Biochemist: The target is a hemerythrin-like domain-containing protein from Desulfuromonadia. Which site does our nanobody cover?

Target: MPFVEWDTSFNTGITQFDEHHQHLVDLLNKTYDDYILGAPDDAFGAVLTGLIEYAGYHFDAEASWMREHSYPKLTEHLREHDSFVLKATRFQQDFQNGNVSISLDVLTFLKTWLKHHILESDADYGRFIRQAE

Starting nanobody: EVQLAESGGGLVEPGGSLRLSCAASGRTFSKTMFGWGRQAPGKQRELVATIYSKGITYYVDSVKGRFTISRDNAKNTVYLQMNSLKPEDTAVYYCNAYGLRRSGRFTDSWGQGTQVTVSS

Co-folded model of the target and the binder:
């Protein structure tokens, strides 16, 4: 059973971002699978780095889209992005420095954050653009 | 700034193979996430394969098992090996780079593209 079970409730209705969201979920599931299978620390850290890199790519695309469409909650949405990047980067740095072991708690935080952000905050811009037609 | 130059496209029969190359310029190649996107007529460009700075790869389901992305940091080159090609793979293929600028902001860059045509 995957760590995050994808279903259609995750879809914003914007194909570009629905594809990005599936990609993020797949990376998180891979990170979890590597953890459960006891992957070496270097392999686990590489997947976490990839997750952070792709999140940045995705967040920049969302920011551009939200600006282009004059999404009224842009500022609040970007604060959620900044908070994630800050926390994820801190986990990565602590892991690389040996200051903390990656644990199920860290993975659960990432899962909870990502699901909430997609299902609430990203769904909101999906509703916004449909109402603006 | 990263400049990207694709090559290796062409016409191929179904089931055939092609290897695309993307020459990347820039001082931060080893820290850059690369990808291959494709754009079929009348469709939006979609990123179908990604290779992260640490070498982890990702593929969309439609190409998984048939396409392989790789990077050669010594040659500043990204490759896409495409096997078992189908008419549905016909598109302009673009190399993509996403990475940190000197200003500390992430940017994404796309090449000019190379045409891949799989005859029906």

Structural biologist: A helical surface including target H23, D26, A46, V47, E53, Y57 and D60. Numbering is sequential along each chain, not by an antibody scheme. All structures here are modeled, so every binding effect is a prediction.

Biochemist: What does the first candidate do, with binder replacements T50G, N96W and F106Y?

Structural biologist: The predicted effect is neutral, so the start remains the running best. In CDR3, W96 rests against target Y57, which asparagine only grazed, and Y106 still just brushes target D60. But binder Y58 loses target D26, perhaps offsetting any gain.

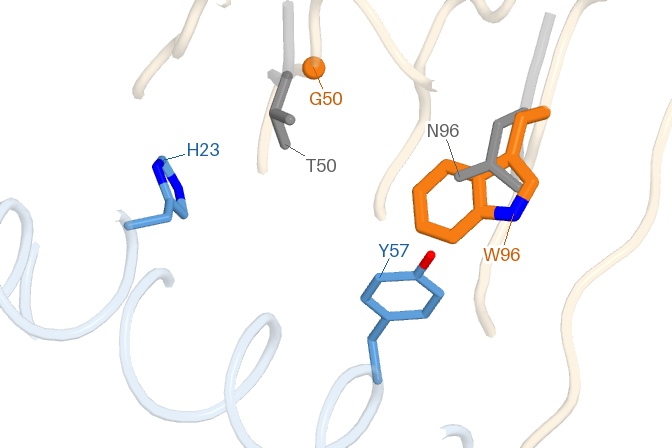
N96W and T50G near target H23 and Y57, with old side chains gray, new ones orange and target residues blue. The close-ups each come from a single predicted structure, whose polar contacts are dashed; a bond that most other predictions lack is treated as absent in the text.

Biochemist: And I56E, Y58F and Y98E?

Structural biologist: They are computed to be unfavorable, with no reliable pose. Binder I56 lay against target A46 and V47, a nonpolar patch that probably suits glutamate poorly. Binder Y58 and Y98 also give up groups that hydrogen-bonded to target D26 and D60, respectively.

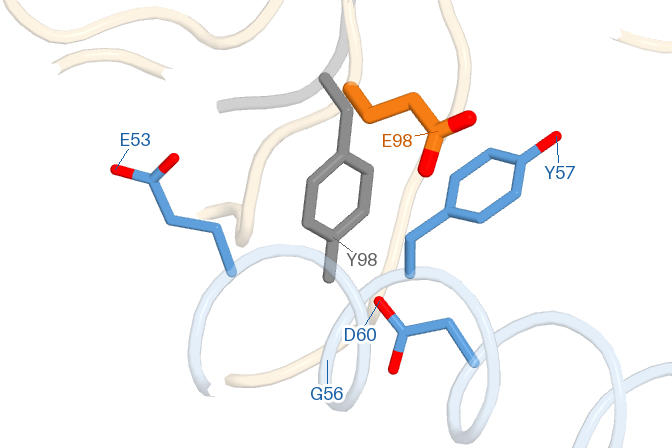
Y98E laid onto the earlier pose, near target Y57 and D60.

Biochemist: What about S53T, K54L and Y98I?

Structural biologist: The predicted effect is negative, and the placement is uncertain. In CDR2, S53 hydrogen-bonded to target E53, and K54 lay along target A46 and T49. Their replacements cannot be separated from the loss of binder Y98.

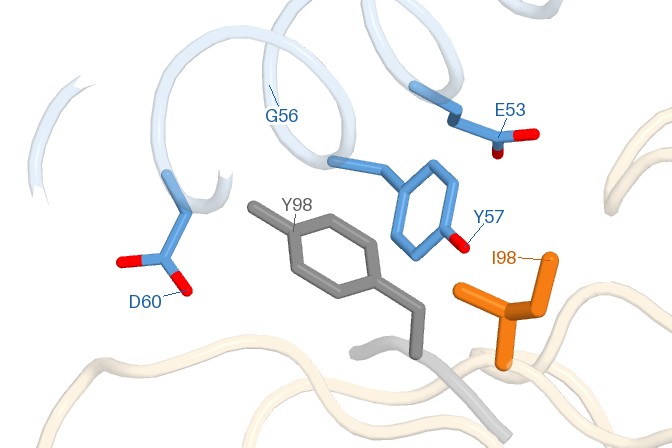
Y98I near target Y57 and D60.

Biochemist: Y98V alone?

Structural biologist: It is computed to be unfavorable, without a dependable pose. The tyrosine leaned on and hydrogen-bonded to target G56, Y57 and D60. Valine is shorter and lacks a hydroxyl, so it probably removes an anchor this design relies on.

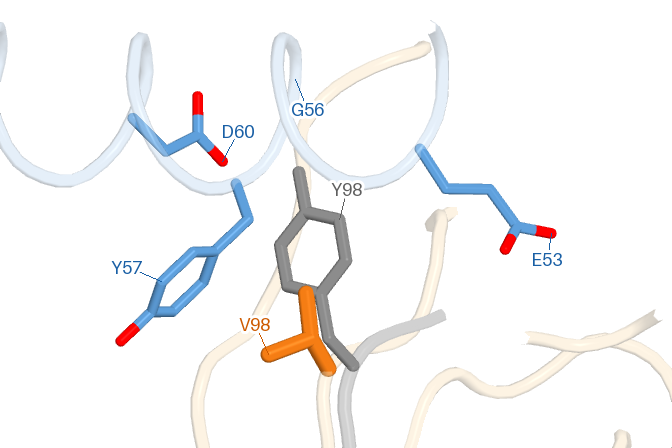
Y98V near target G56, Y57 and D60.

Biochemist: Y52I, Y58T and Y98F?

Structural biologist: Their predicted effect is negative, with no settled pose. Binder Y52 hydrogen-bonded to target H23 and covered target L27, G50, E53 and Y54. Every replacement removes a tyrosine's hydrogen-bonding tip, so any could be responsible.

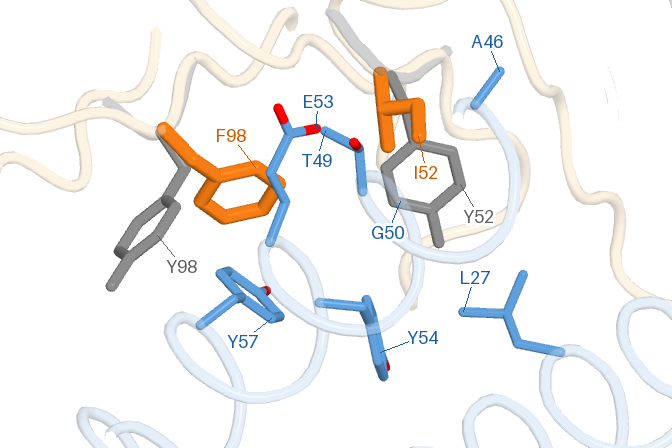
Y52I and Y98F laid onto the earlier pose, near target L27, Y54 and Y57.

Biochemist: How do I56A, G99P and F106W fare?

Structural biologist: They are computed to be strongly favorable and become the running best. Binder F106 only skimmed target D60, whereas W106 spreads over target E53, G56 and Y57 and makes a backbone hydrogen bond to D60. Glycine's missing side chain plausibly leaves room for the broad ring. Binder A56 keeps target A46 and V47, and binder D108 gains a hydrogen bond to target Y57. P99 has no steady contact but may stiffen CDR3. No replacement can take sole credit.

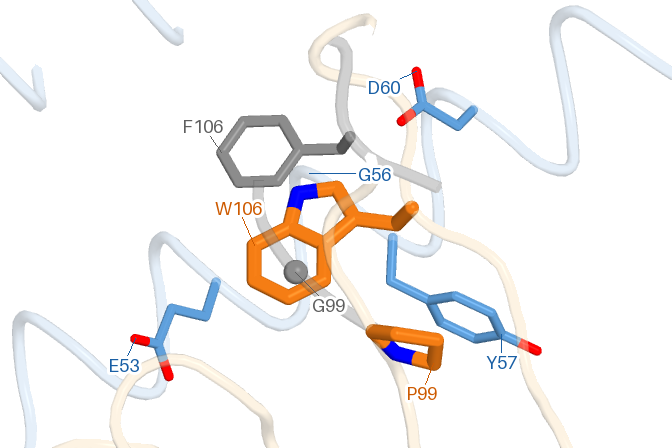
F106W and G99P near target E53, G56, Y57 and D60.

Biochemist: From there, Y52E, S53R and A56L?

Structural biologist: The predicted effect is strongly negative, and no trustworthy pose emerges. CDR2 loses the ring that met target H23 and L27 and the serine that bonded to target E53. Arginine could in principle pair with that glutamate, but may be too long here.

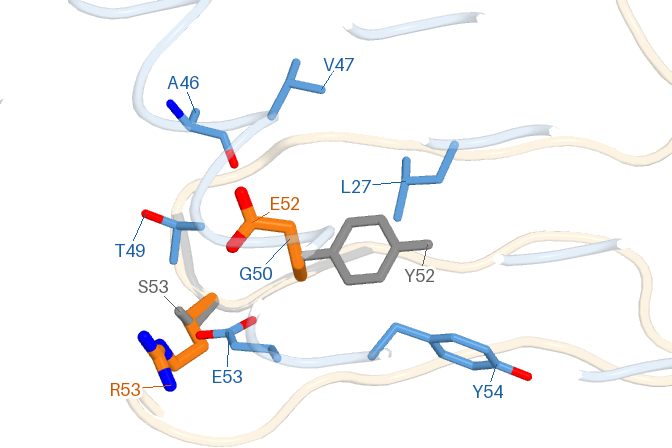
Y52E and S53R laid onto the earlier pose, near target L27, E53 and Y54.

Biochemist: Just A56Q?

Structural biologist: That is computed to be highly unfavorable, with the pose in doubt. A longer, polar side chain probably fits target A46 and V47 less well than alanine's methyl group.

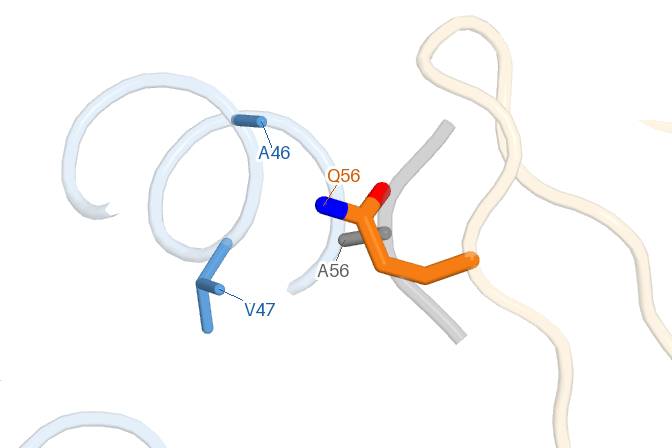
A56Q near target A46 and V47.

Biochemist: And D108E?

Structural biologist: The predicted effect is positive, giving a new running best. Both acids touch and hydrogen-bond to target Y57, so glutamate's extra reach may let CDR3 settle differently. Binder M33 and P99 now meet target Y57 and binder R101 meets target G56, although W106 leaves target E53 and G56.

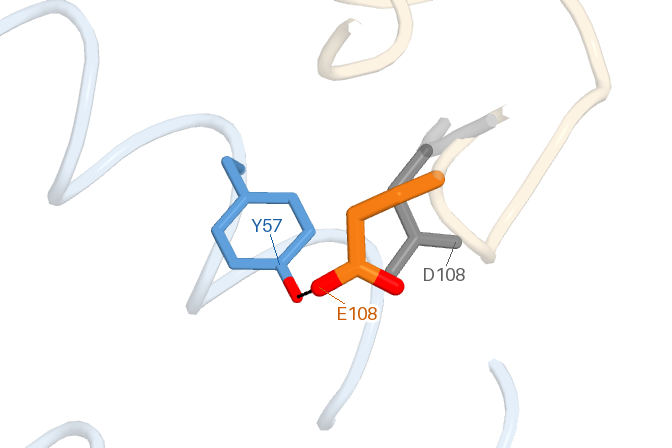
D108E beside target Y57.

Biochemist: What happens with Y52Q, A56R and R101N?

Structural biologist: They are computed to be very unfavorable. The nanobody adopts a different pose, with R56 forming a salt bridge to target E53. Binder Q52 lacks tyrosine's bond to target H23, and N101 lacks arginine's salt bridge to target D60. The new charge pair apparently cannot make up for the lost arrangement.

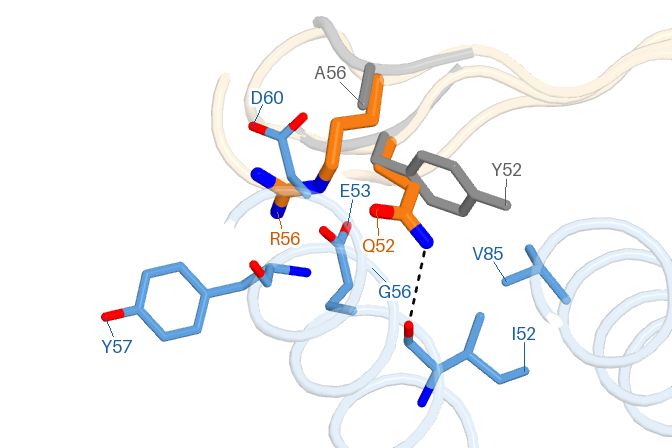
Y52Q and A56R near target I52, E53 and Y57, with the old binder laid onto the new pose.

Biochemist: Y98V, R101L and T107A together?

Structural biologist: The combination is computed to be favorable and becomes the running best. By now binder Y98 touched only target Y57, and valine keeps that contact, which may be why a replacement that hurt earlier is tolerated. L101 gives up the salt bridge to target D60, and neither it nor A107 contacts the target steadily. Binder W106 regains target E53 and G56, a possible source of the gain.

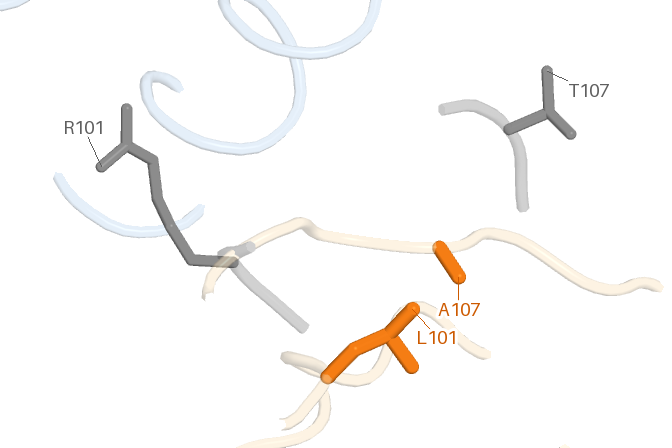
R101L and T107A, with the old binder laid onto the new pose and no target residue close enough to draw.

Biochemist: Y58W, V98L and G104N?

Structural biologist: Here the predicted effect is strongly negative. Binder W58 still hydrogen-bonds to target D26 but no longer nestles against it, L98 keeps target Y57, and N104 loses glycine's faint touch on target D60. Binder W106 slips off target E53 and G56, suggesting a disturbed CDR3.

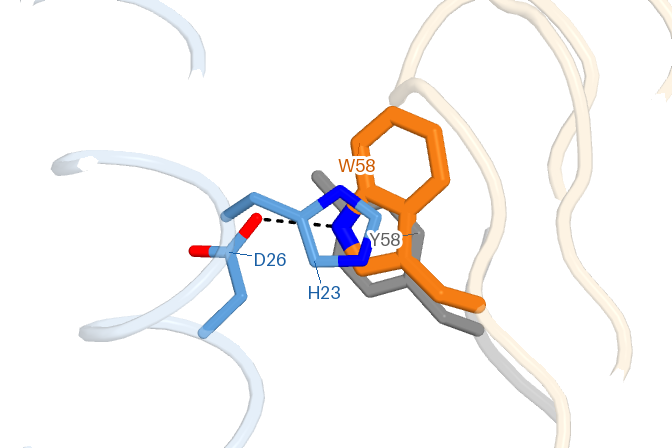
Y58W near target H23 and D26.

Biochemist: What of Y52N, G104V and R105K?

Structural biologist: They are computed to be sharply unfavorable, leaving no credible pose. Asparagine probably cannot span target H23, L27 and G50 as binder Y52 did. Valine may also restrict CDR3 beside binder R105, which lay against target D60.

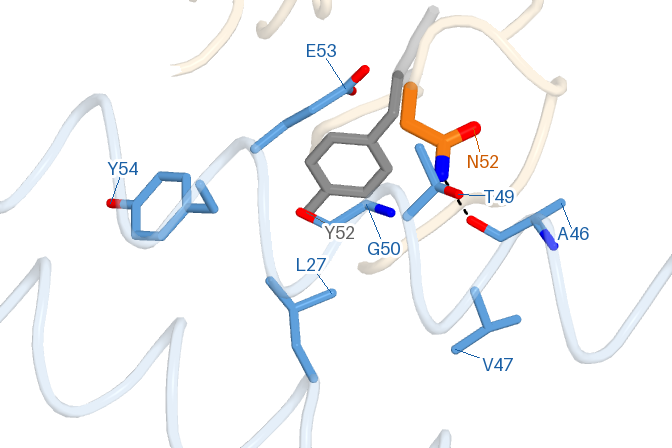
Y52N near target L27, G50 and Y54.

Biochemist: M33I, T50S and A56Q?

Structural biologist: The predicted effect is large and negative. In CDR1, M33 reached target E53, Y54 and Y57, while the shorter, branched isoleucine keeps only E53. Binder S50 grazes target H23 as threonine did. Binder Q56 trades target A46 for K30, and it already hurt on its own.

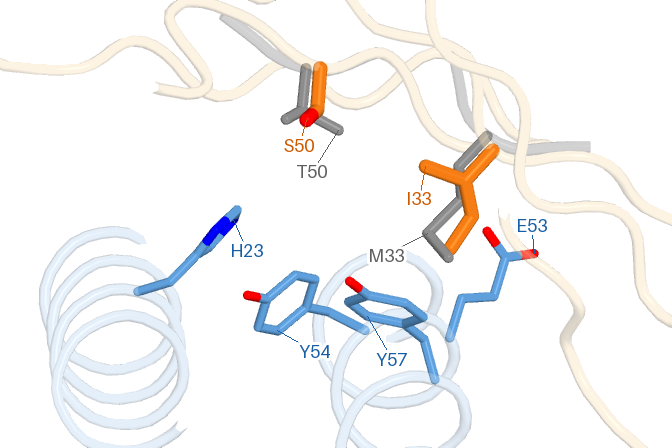
M33I and T50S near target H23, E53, Y54 and Y57.

Biochemist: A56R by itself?

Structural biologist: It is computed to be highly unfavorable, with no convincing placement. A long, charged side chain likely suits target A46 and V47 poorly, and target K30 may repel it.

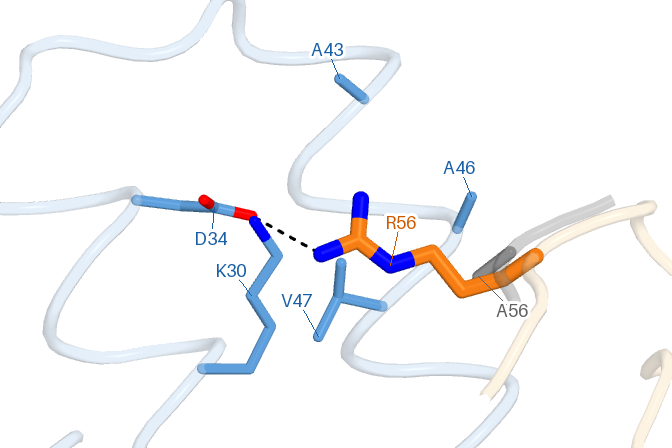
A56R near target K30, A46 and V47.

Biochemist: And Y58F by itself?

Structural biologist: The predicted effect is strongly negative, and the pose becomes unreliable. Binder Y58 rested against target H23 and D26 and hydrogen-bonded to D26. Only the hydroxyl is removed, which suggests that bond matters greatly.

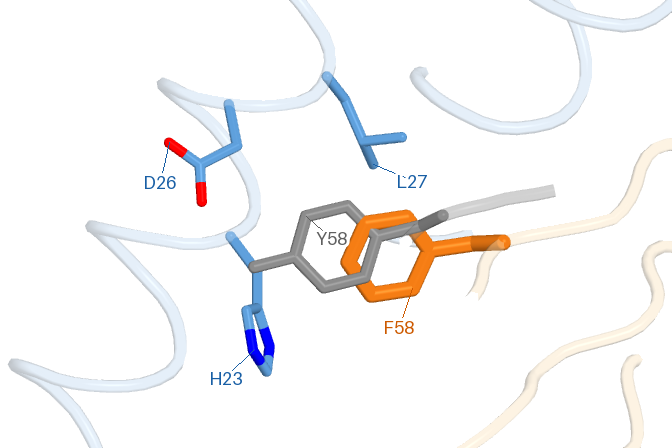
Y58F near target H23, D26 and L27.

Biochemist: Which design is best overall?

Structural biologist: The one carrying I56A, Y98V, G99P, R101L, F106W, T107A and D108E. It is computed to be far more favorable than the start, with a confidently modeled interface.

Final nanobody: EVQLAESGGGLVEPGGSLRLSCAASGRTFSKTMFGWGRQAPGKQRELVATIYSKGATYYVDSVKGRFTISRDNAKNTVYLQMNSLKPEDTAVYYCNAVPLLRSGRWAESWGQGTQVTVSS

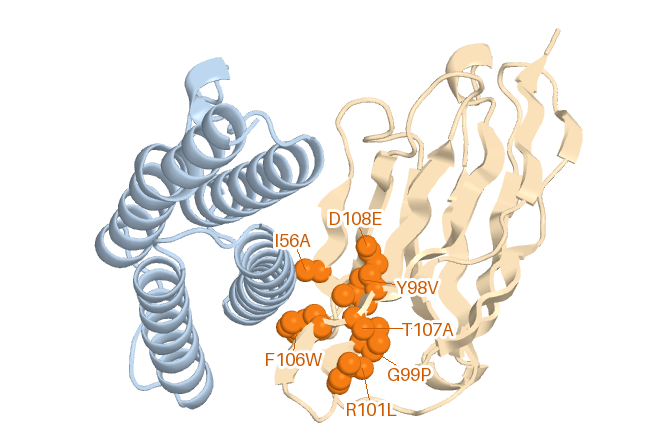
The final complex, target pale blue and binder pale orange, with side chains that differ from the start as orange spheres.

Biochemist: So what does this target want from a binder?

Structural biologist: In CDR2, the predictions favor tyrosines at 52 and 58, hydrogen-bonding to target H23 and D26, serine at 53 for target E53, and a small nonpolar residue at 56 against target A46 and V47. Around target Y57, they favor binder M33, a broad ring at 106 and glutamate at 108, although only the glutamate is tested alone. They argue against long polar or charged side chains at binder 56, removing the hydroxyl from binder Y58, and shrinking binder Y98 before other CDR3 residues cover target G56 and D60.